An antibody Fv against a DUF1059 domain protein, read one residue at a time

What is the target? It is a DUF1059 domain-containing protein from Bradyrhizobium, and the chain studied here may be only one domain of it.

Target sequence: MPSFDVRFIKTVCDDTGHEHRACQAAFKVDAVSLSSAAQLAEADFCRQKGVRDWTIFADSMELRTPPALPSAWGG

Where does the antibody sit? It covers a face built from three kinds of structure. Helices supply Leu34, Ser35, Ser36, Ala38, Gln39, Leu40, Glu42, Ala43, Cys46, Trp54, Thr55 and Ile56. Strands supply Arg21 and the run from Asp59 to Arg64, and loops add Ser33, Arg52, Asp53 and Thr65. So the site mixes greasy patches, such as Met61 and Leu63, with charged ones, such as Glu42, Asp53, Glu62 and Arg64.

The binder is an antibody Fv, with a heavy chain (HC) and a light chain (LC). Residues are numbered straight along each chain, not by an antibody scheme.

Starting design: VH: QVQLVQSGAEVKKPGSSVKVSCKASGGSLSSYGYSWVRQAPGQGLEWMGGINTKFGTTNYAQKFQGRVTITADESTSTAYMELSSLRSEDTAVYYCARSNTVLESGVGPFYVWGQGTLVTVSS VL: AIRMTQSPSSVSASVGDRVTITCRASQGIDIALAWYQQKPGRAPKLLISTASLLKSGVPSRFSGGGSGRGFTLTISSLQLEDFATYYCQQVLDDPTTFGQGTKVEIK

This is the structural model for those sequences.
């Protein structure tokens, strides 16, 4: 089953007014698809934080397709 | 605090094109998924397509393939939807919507919606 | 595309009534289901994501449930501000699709 990297990101502003993207949480989620992984990650993040709406703690949730498997020789 | 502000209502002739803008205001530059959803008078919601500014991907519903073009200008935080070869059945309110779930492919739920743009197609 | 079918198409109800709206998917969508409220002349508002996760600012009288192909939105004690049209949306597969809507009207 593919493993997806999931990040919960918040844009924060420092004392000088510059914006930064801060990772609030990161998960590896085994799922059949990106959409399934997003659902599982949202549920897990909400459970860990004791809330129903993850956007209380983060601005975005980013998910990437897992990289292709290396060849049999790979490193 | 993010607001999606759309361009104003338009009246168009059949066969022409329309381009609707959607500006994200009150927020910083961030990569998000933006979609366009339309609603004909008295009808339900219909997804037309979307663009993911983080991954640079564009998806269109098959019904609109070849007639719709969705673009984004990150420097102005503005997304655009252009629909060509307009017909009377394209009369609808056109919404832009943003998903905070940023997928390399696919579309998440829409957390923020623009106010809608009425496009009327009449002869 | 995955078809989403809502029932009923409309319901007439009084303040204080319990209202349940059903949404069925043409194939399994796990919990990839969102619910929206739309009032006349306004954009939809996200109420629930992931079938059951209530969004901030949404009153606790709203709840969602289900998985696979069958889903419900329940309003435990209907209020005046709840008279609106409700839509479900599947977010599992491209293209994302909405149900036809359920109009909740004052009796």
């Amino acid at each position: 089953m593919p493993s997806f990297d999931v990040r919960f990101i918040k844009t924060v502003c420092d004392d000088t007014g510059h914006e930064h993207r801060a990772c609030q949480a990161a998960f590896k989620v085994d799922a059949v698809s990106l959409s399934s992984a997003a659902q599982l990650a949202e549920a897990d993040f909400c459970r860990q934080k004791g809330v129903r709406d993850w956007t209380i703690f983060a601005d975005s949730m980013e998910l990437r397709t897992p990289p292709a498997l290396p060849s049999a020789w790979g490193g | 605090q993010v607001q999606l502000v759309q361009s104003g209502a338009e009246v168009k002739k059949p066969g022409s094109s329309v381009k609707v803008s959607c500006k994200a205001s009150g927020g910083s530059l961030s990569s998000y998924g933006y979609s366009w959803v339309r609603q004909a008078p008295g009808q339900g919601l219909e997804w037309m397509g979307g663009i993911n500014t983080k991954f640079g991907t564009t998806n269109y519903a098959q019904k609109f393939q070849g007639r719709v073009t969705i673009t984004a200008d990150e420097s102005t935080s503005t997304a655009y939807m252009e629909l060509s070869s307009l017909r009377s059945e394209d009369t609808a309110v056109y919404y832009c919507a943003r998903s905070n779930t940023v997928l390399e492919s696919g579309v998440g739920p829409f957390y923020v919606w623009g106010q809608g743009t009425l496009v009327t197609v009449s002869s | 595309a995955i078809r989403m079918t809502q029932s009923p198409s409309s319901v007439s109800a009084s303040v204080g009534d319990r209202v349940t709206i059903t949404c069925r998917a043409s194939q399994g969508i796990d919990i990839a289901l969102a619910w929206y409220q739309q009032k006349p002349g306004r954009a939809p508002k996200l109420l629930i994501s992931t079938a059951s996760l209530l969004k901030s600012g949404v009153p606790s009288r709203f709840s969602g449930g289900g998985s696979g192909r069958g889903f419900t939105l329940t309003i435990s004690s209907l209020q005046l501000e709840d008279f609106a049209t409700y839509y479900c949306q599947q977010v599992l597969d491209d293209p994302t699709t909405f149900g036809q809507g359920t109009k909740v009207e004052i009796k």

How does this design hold on? In the model, the third HC loop runs beside the target strand, sharing backbone hydrogen bonds with Met61 and Leu63, while the LC covers the helix around Gln39 and Glu42 and reaches Asp53. Every structure and every verdict on binding below is computed, not measured in a laboratory.

Begin with HC Phe55, in the second HC loop, whose ring lies against target Arg64. What happens if we swap Phe55 to Leu, which is still greasy but no longer aromatic? The mutant comes out behind the starting design in the prediction, so the start remains the best design so far. The model can't place Leu55 with confidence. A likely reason is that a flat aromatic ring suits the arginine better than a branched aliphatic chain does.

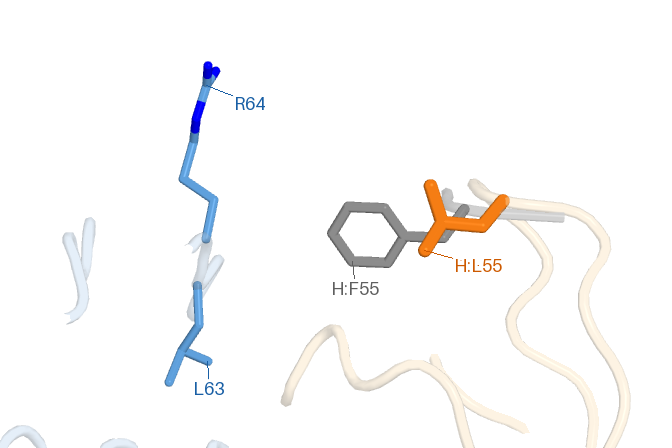
HC Phe55 to Leu, with the old side chain in gray, the new one in orange and target Leu63 and Arg64 in blue. These views use one predicted model apiece and draw its polar contacts as dashes; only those that persist from model to model count as bonds in the text.

Now three swaps together: HC Leu103 to His, LC Asp30 to Thr and LC Leu54 to Phe. HC Leu103, in the third loop, rests against target Leu63. LC Asp30 only grazes Gln39, and LC Leu54 has slight contact with Arg52 and Asp53. Does the trio help? In the prediction it comes out behind, and the start is kept. None of the three new side chains settles into a trustworthy position. Polar histidine is probably a poor partner for Leu63, but the three swaps can't be told apart here.

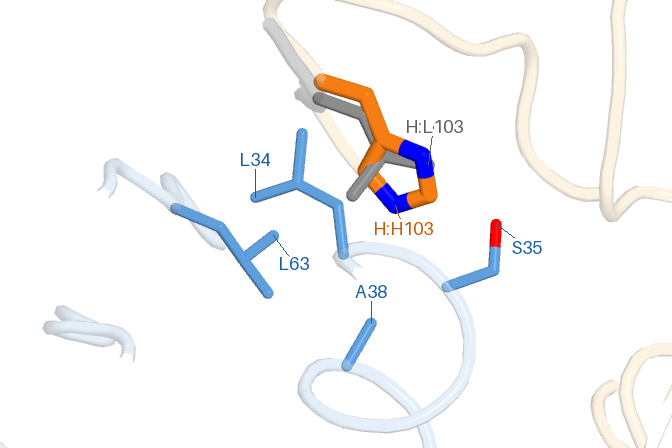
HC Leu103 to His, shown with target Leu34, Ser35, Ala38 and Leu63.

Suppose we test HC Leu103 by itself, with a swap to Thr. The old leucine is still the one resting on target Leu63; threonine is smaller and carries a hydroxyl. Which does the site prefer? The prediction puts this mutant behind too, and the best design so far doesn't change. Thr103 has no reliable placement. With nothing else altered, the inference is cleaner: next to a leucine, a full-sized greasy side chain seems to be worth more than a small, partly polar one.

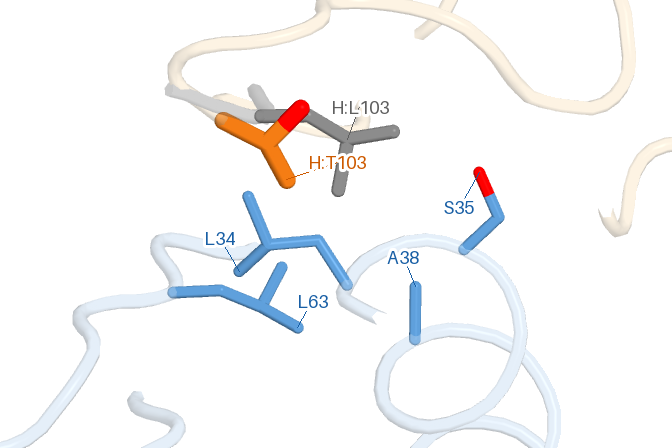
HC Leu103 to Thr, shown with target Leu34, Ser35, Ala38 and Leu63.

What about small trims on both chains? HC Thr101 to Ser removes one methyl group from a residue that touches target Met61. LC Ser49 to Gly, in the framework, removes a hydroxyl that hydrogen-bonds to Glu42. The pair comes out behind in the prediction, and the start stands. Neither new residue is confidently positioned. Both swaps take away something that was in use, which may be why, though how the loss divides between them is unknown.

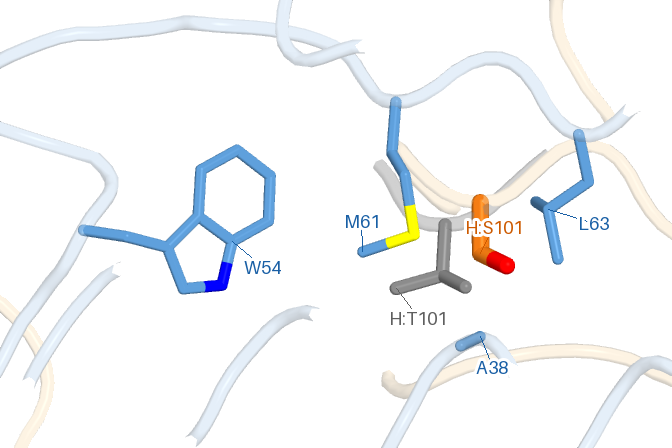
HC Thr101 to Ser, shown with target Ala38, Trp54, Met61 and Leu63.

LC Thr50, in the second LC loop, lies against target Gln39 and hydrogen-bonds to Glu42. Could a longer, acidic side chain do the job? Swap Thr50 to Glu and ask the model. Behind again, it says, so the starting design carries on. The pose of Glu50 isn't dependable, and the probable trouble is charge: the swap sets one negative group near another, where a neutral hydroxyl had been.

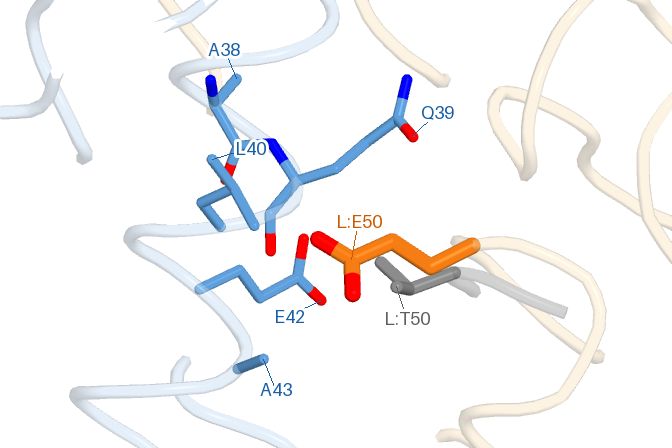
LC Thr50 to Glu, shown with target Ala38, Gln39, Leu40, Glu42 and Ala43.

Next comes LC Lys55, which forms salt bridges with target Glu42 and Asp53. If positive charge is what counts, should Lys55 to Arg matter at all? In the prediction the mutant comes out level with the best design so far, neither ahead nor behind to any clear degree, and the swap isn't carried forward. Arg55 keeps the salt bridge with Asp53 but loses the one with Glu42, and two neighboring LC contacts fade. Keeping the charge probably preserves most of what this position offers.

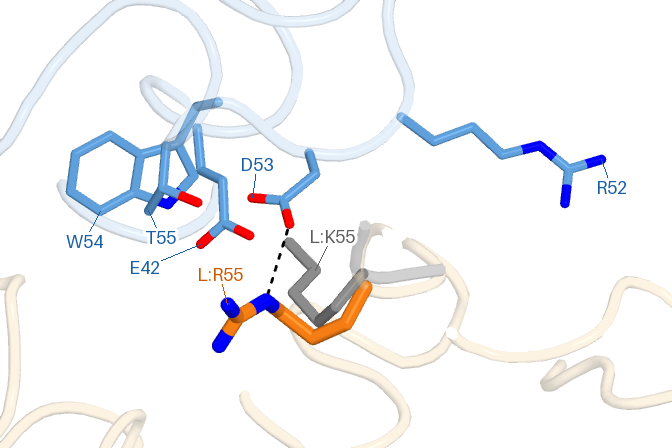
LC Lys55 to Arg, shown with target Glu42, Arg52, Asp53, Trp54 and Thr55.

Can a residue matter if it has no steady contact with the target? HC Gly108, late in the third loop, is such a residue. Swap it to Val. This mutant comes out far ahead in the prediction and becomes the best design so far. Val108 doesn't touch the target steadily either. The changes are nearby: HC Leu103 now also reaches Ser35, the backbone of HC Val107 hydrogen-bonds to Ser35, and LC Leu53 meets Arg52, while LC Val91 gives up its own bond to Ser35. Valine is bulkier than glycine and may steady the loop, but the contacts alone don't prove it.

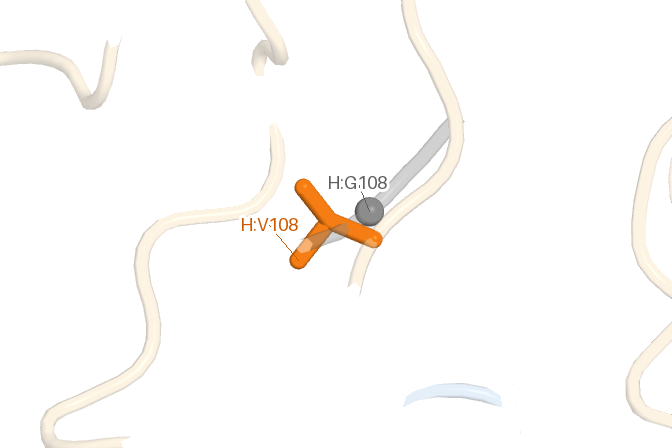
HC Gly108 to Val, where no target residue is close enough to be drawn.

From that new design, take two more swaps in the same loop: HC Asn100 to His and HC Val102 to Leu. Asn100 rests on target Trp54, its side chain hydrogen-bonds to the backbone of Asp59, and its backbone pairs with Met61. Val102 pairs with Met61 and Leu63 through its backbone and lies against Glu62. How does the double mutant do? It falls far behind in the prediction, and the Val108 design is retained. Leu102 keeps its predecessor's contacts, but His100 loses the bond to Asp59, and HC Leu103 lets go of Ser35. The lost polar bond may be part of the cost, yet the larger Leu102 can't be cleared.

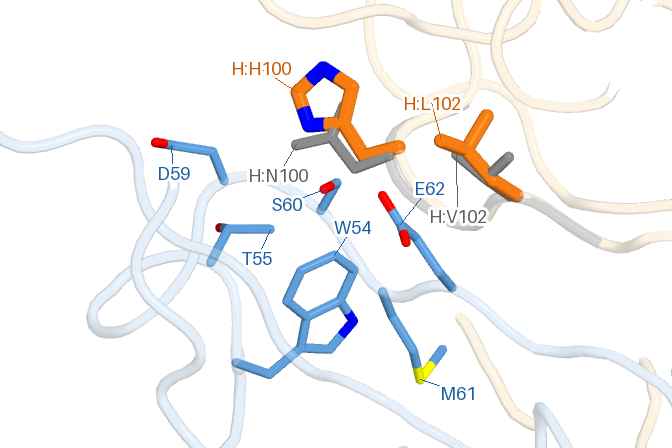
HC Asn100 to His and HC Val102 to Leu, shown with target Trp54, Thr55, Asp59, Ser60, Met61 and Glu62.

Return to HC Thr101, beside target Met61. This time swap Thr101 to Val, and with it LC Ala32 to Ser, where the alanine touches Gln39. Does trading a hydroxyl for a methyl on one chain, and adding a hydroxyl on the other, pay? The pair comes out far ahead in the prediction and is the new best design so far. Val101 stays against Met61, while Ser32 makes only light contact with Ser36 and Gln39. A greasier residue next to methionine is a sensible explanation, though the share owed to Ser32 is unknown.

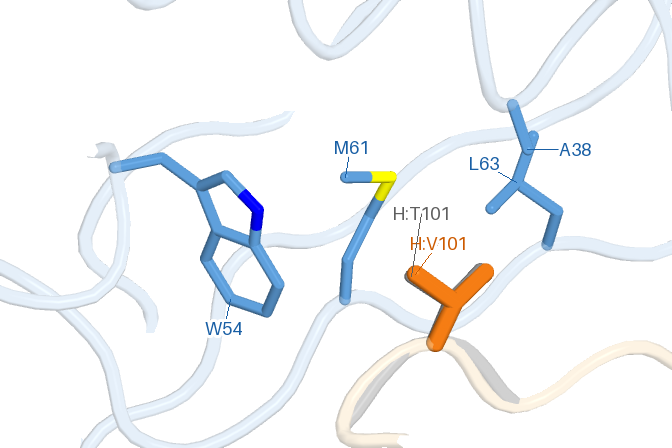
HC Thr101 to Val, shown with target Ala38, Trp54, Met61 and Leu63.

Three swaps follow on that design: HC Ser31 to Asn, LC Leu54 to Met and LC Ser56 to Met. Ser31 grazes target Arg21, Leu54 lies on Arg52, and Ser56 hydrogen-bonds to Asp53 through both its backbone and its side chain. Is it wise to give up that second bond? The trio comes out ahead in the prediction, and all three swaps are carried forward. Asn31 now rests properly on Arg21, Met54 stays on Arg52, and Met56 keeps the backbone bond while reaching Ile56. LC Ser32 also gains a hydrogen bond to Gln39. Longer side chains probably cover more surface here, but no single swap can claim the gain.

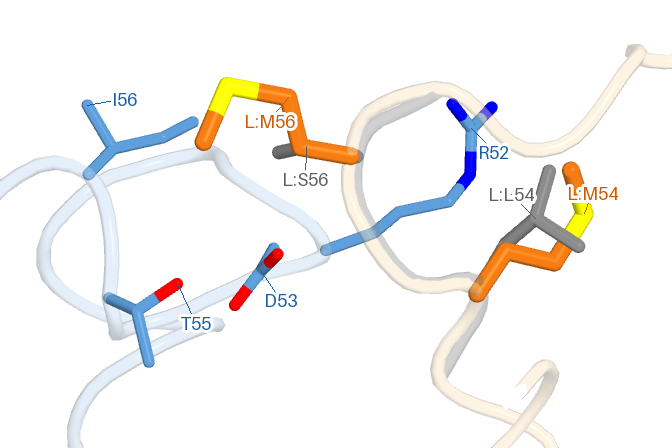
LC Ser56 to Met and LC Leu54 to Met, shown with target Arg52, Asp53, Thr55 and Ile56.

If Asn31 sits on an arginine, would a negative charge do better? Swap HC Asn31 to Asp, and along with it HC Tyr111 to Trp. The tyrosine hydrogen-bonds to target Trp54 and rests on Trp54 and Thr55. The double mutant comes out behind in the prediction, so the best design so far keeps Asn31 and Tyr111. Asp31 does form a salt bridge with Arg21. Trp111, however, holds only Trp54, without the hydrogen bond or the touch on Thr55. Tryptophan has no hydroxyl, which may explain part of the loss, but the pair was judged as one.

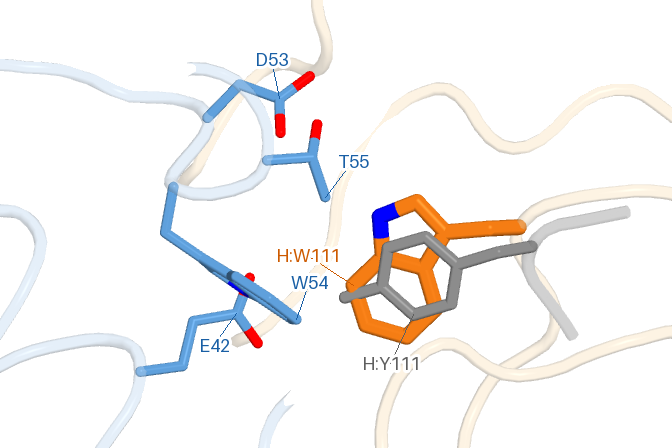
HC Tyr111 to Trp, shown with target Glu42, Asp53, Trp54 and Thr55.

How much room is there around HC Val102? Swap Val102 to Phe, together with LC Thr50 to Pro. Val102 still pairs with the target strand and touches Glu62; Thr50 still lies on Gln39 and bonds to Glu42. This mutant comes out far behind in the prediction and is dropped. Phe102 keeps every listed contact of the valine, and Pro50 touches both Gln39 and Glu42 but has no hydroxyl to bond with. HC Asn31 loses Arg21 as well. The missing hydroxyl may matter; the contacts of Phe102 don't show a fault.

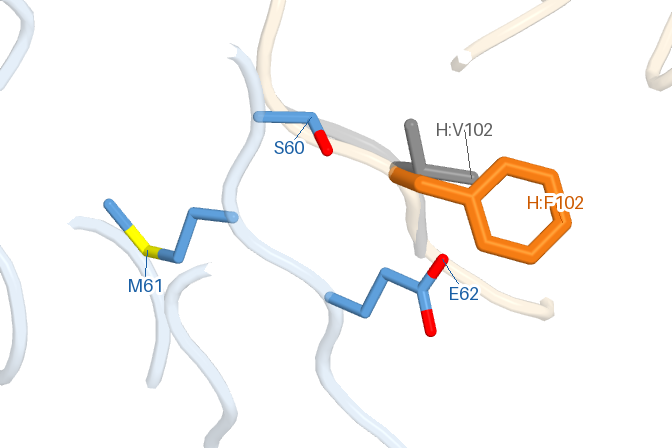
HC Val102 to Phe, shown with target Ser60, Met61 and Glu62.

HC Tyr32, in the first HC loop, rests on target Ser60. Serine is polar, so might a polar amide serve as well as a ring? Swap Tyr32 to Gln, alone. The answer is a large step behind in the prediction, and Tyr32 stays. Gln32 only brushes Ser60. Elsewhere HC Asn31 leaves Arg21, and HC Glu104 loses its backbone pairing with Leu63. The smaller side chain, lacking an aromatic ring, probably can't cover the same surface.

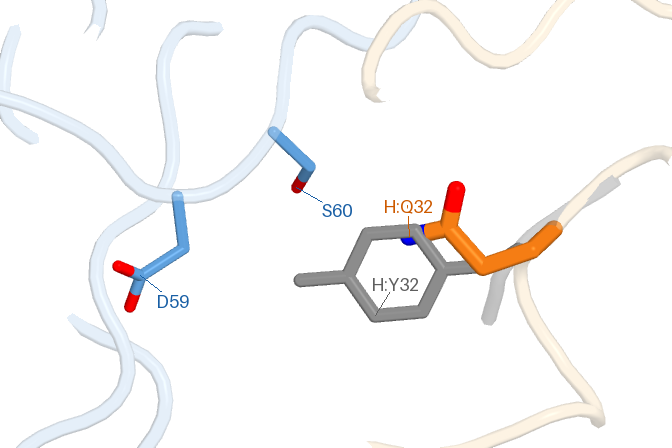
HC Tyr32 to Gln, shown with target Asp59 and Ser60.

Now try HC Tyr32 to Leu, LC Thr50 to Arg and LC Leu53 to Ile at once. Tyr32 covers target Ser60, Thr50 works on Gln39 and Glu42, and Leu53 lies against Glu42 and Cys46. Might Arg50 find a partner in Glu42? The triple mutant comes out far behind in the prediction, and the best design so far is unchanged. Not one of the new side chains has a pose to rely on, so the hoped-for charge pair can't be claimed. Which swap does the most harm is an open question.

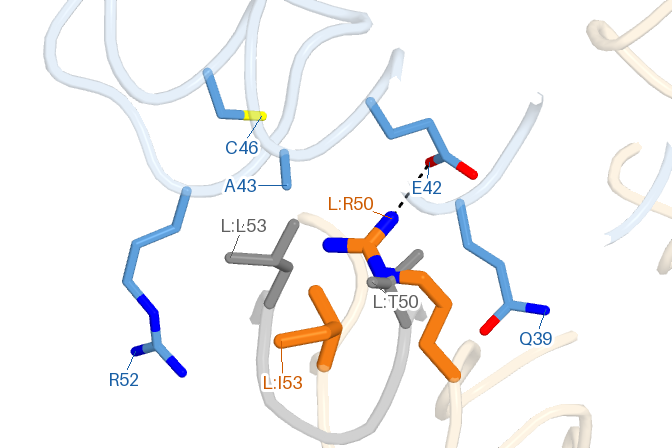
LC Thr50 to Arg and LC Leu53 to Ile, shown with target Gln39, Glu42, Ala43, Cys46 and Arg52.

Consider HC Phe55 to Gln with HC Ser105 to Arg. Phe55 still has its ring on target Arg64, and Ser105 has only slight contact with Leu34. Can a new reach at 105 make up for a change at 55? In the prediction the pair lands far behind, and neither swap is kept. Arg105 does lie along Leu34, but Gln55 has no steady contact with the target, and HC Lys54 no longer rests on Glu62. Losing the ring is a plausible cause, though Arg105 may share it.

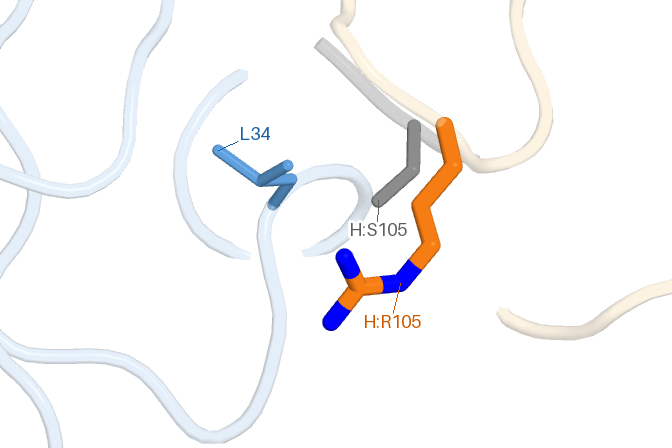
HC Ser105 to Arg, shown with target Leu34.

Perhaps HC Phe55 needs only a long, greasy replacement. Swap Phe55 to Met, with nothing else altered. Far behind, the prediction says, and Phe55 is retained. Met55 has no steady contact with Arg64, and LC Ser32 loses its hydrogen bond to Gln39. Since methionine is both long and greasy, the aromatic ring itself is the likelier source of Phe55's value.

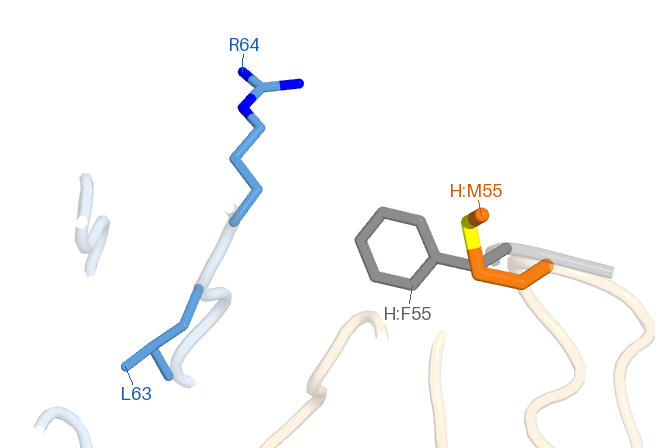
HC Phe55 to Met, shown with target Leu63 and Arg64.

Finally, what if HC Tyr32 becomes Asp while LC Ile31 becomes Tyr and LC Thr50 becomes Ala? Tyr32 lies on target Ser60, Ile31 on Gln39, and Thr50 on Gln39 with its bond to Glu42. The three together come out far behind in the prediction. Asp32 makes no steady contact, Tyr31 merely skims Gln39, and Ala50 bonds to Gln39 through its backbone but no longer to Glu42. Small Asp32 and Ala50 leave less to hold with, which may explain much of it, but the blame can't be divided.

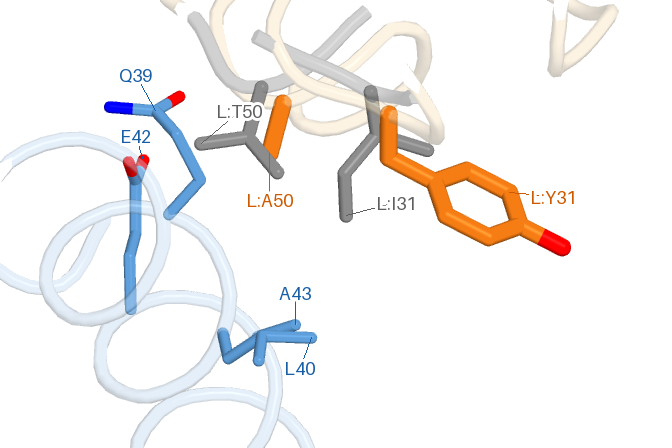
LC Thr50 to Ala and LC Ile31 to Tyr, shown with target Gln39, Leu40, Glu42 and Ala43.

Which design is best overall? It is the one carrying HC Asn31, Val101 and Val108 with LC Ser32, Met54 and Met56, and it comes out far ahead of the start in the prediction.

Final design: VH: QVQLVQSGAEVKKPGSSVKVSCKASGGSLSNYGYSWVRQAPGQGLEWMGGINTKFGTTNYAQKFQGRVTITADESTSTAYMELSSLRSEDTAVYYCARSNVVLESGVVPFYVWGQGTLVTVSS VL: AIRMTQSPSSVSASVGDRVTITCRASQGIDISLAWYQQKPGRAPKLLISTASLMKMGVPSRFSGGGSGRGFTLTISSLQLEDFATYYCQQVLDDPTTFGQGTKVEIK

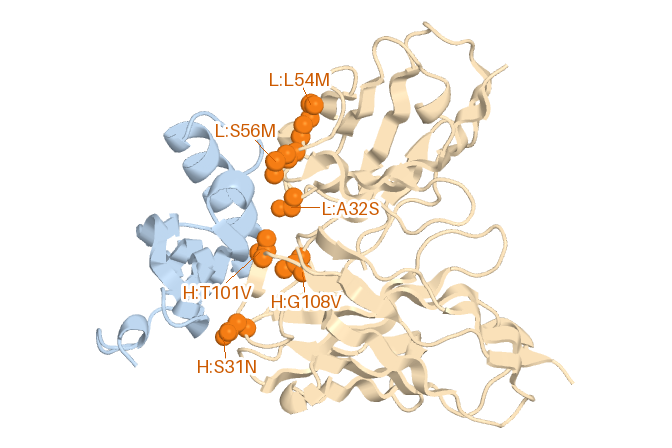
The whole final complex, with the target in pale blue, the binder in pale orange and the side chains that differ from the start as orange spheres.

So what does this target want from a binder, as far as the predictions favor anything? They favor an aromatic ring at HC 55 over Arg64, where Leu and Met alone, and Gln in a pair, all fall behind. They favor Tyr at HC 32 over Ser60: Gln fails alone, and Leu and Asp fail in company. Leucine suits HC 103, near Leu34, Ser35 and Leu63, better than polar His or Thr. At HC 101, beside Met61, Val appears in a winning pair and Ser in a losing one, which hints at a greasy preference without proving it.

On the LC, position 50 seems to want a small side chain with a hydroxyl, next to Gln39 and Glu42. Glu fails there alone, and Pro, Arg and Ala fail in groups. Position 55 wants a positive charge facing Asp53 and Glu42, with Lys and Arg nearly equal. Methionines at 54 and 56 look welcome near Arg52 and Ile56, but only as part of a winning trio.

Be wary of enlarging HC Val102 or replacing HC Asn100 and Tyr111, since every such mutant falls behind, though always with a second swap present. And look beyond direct contacts: Val at HC 108, which doesn't steadily touch the target, brings one of the largest predicted gains.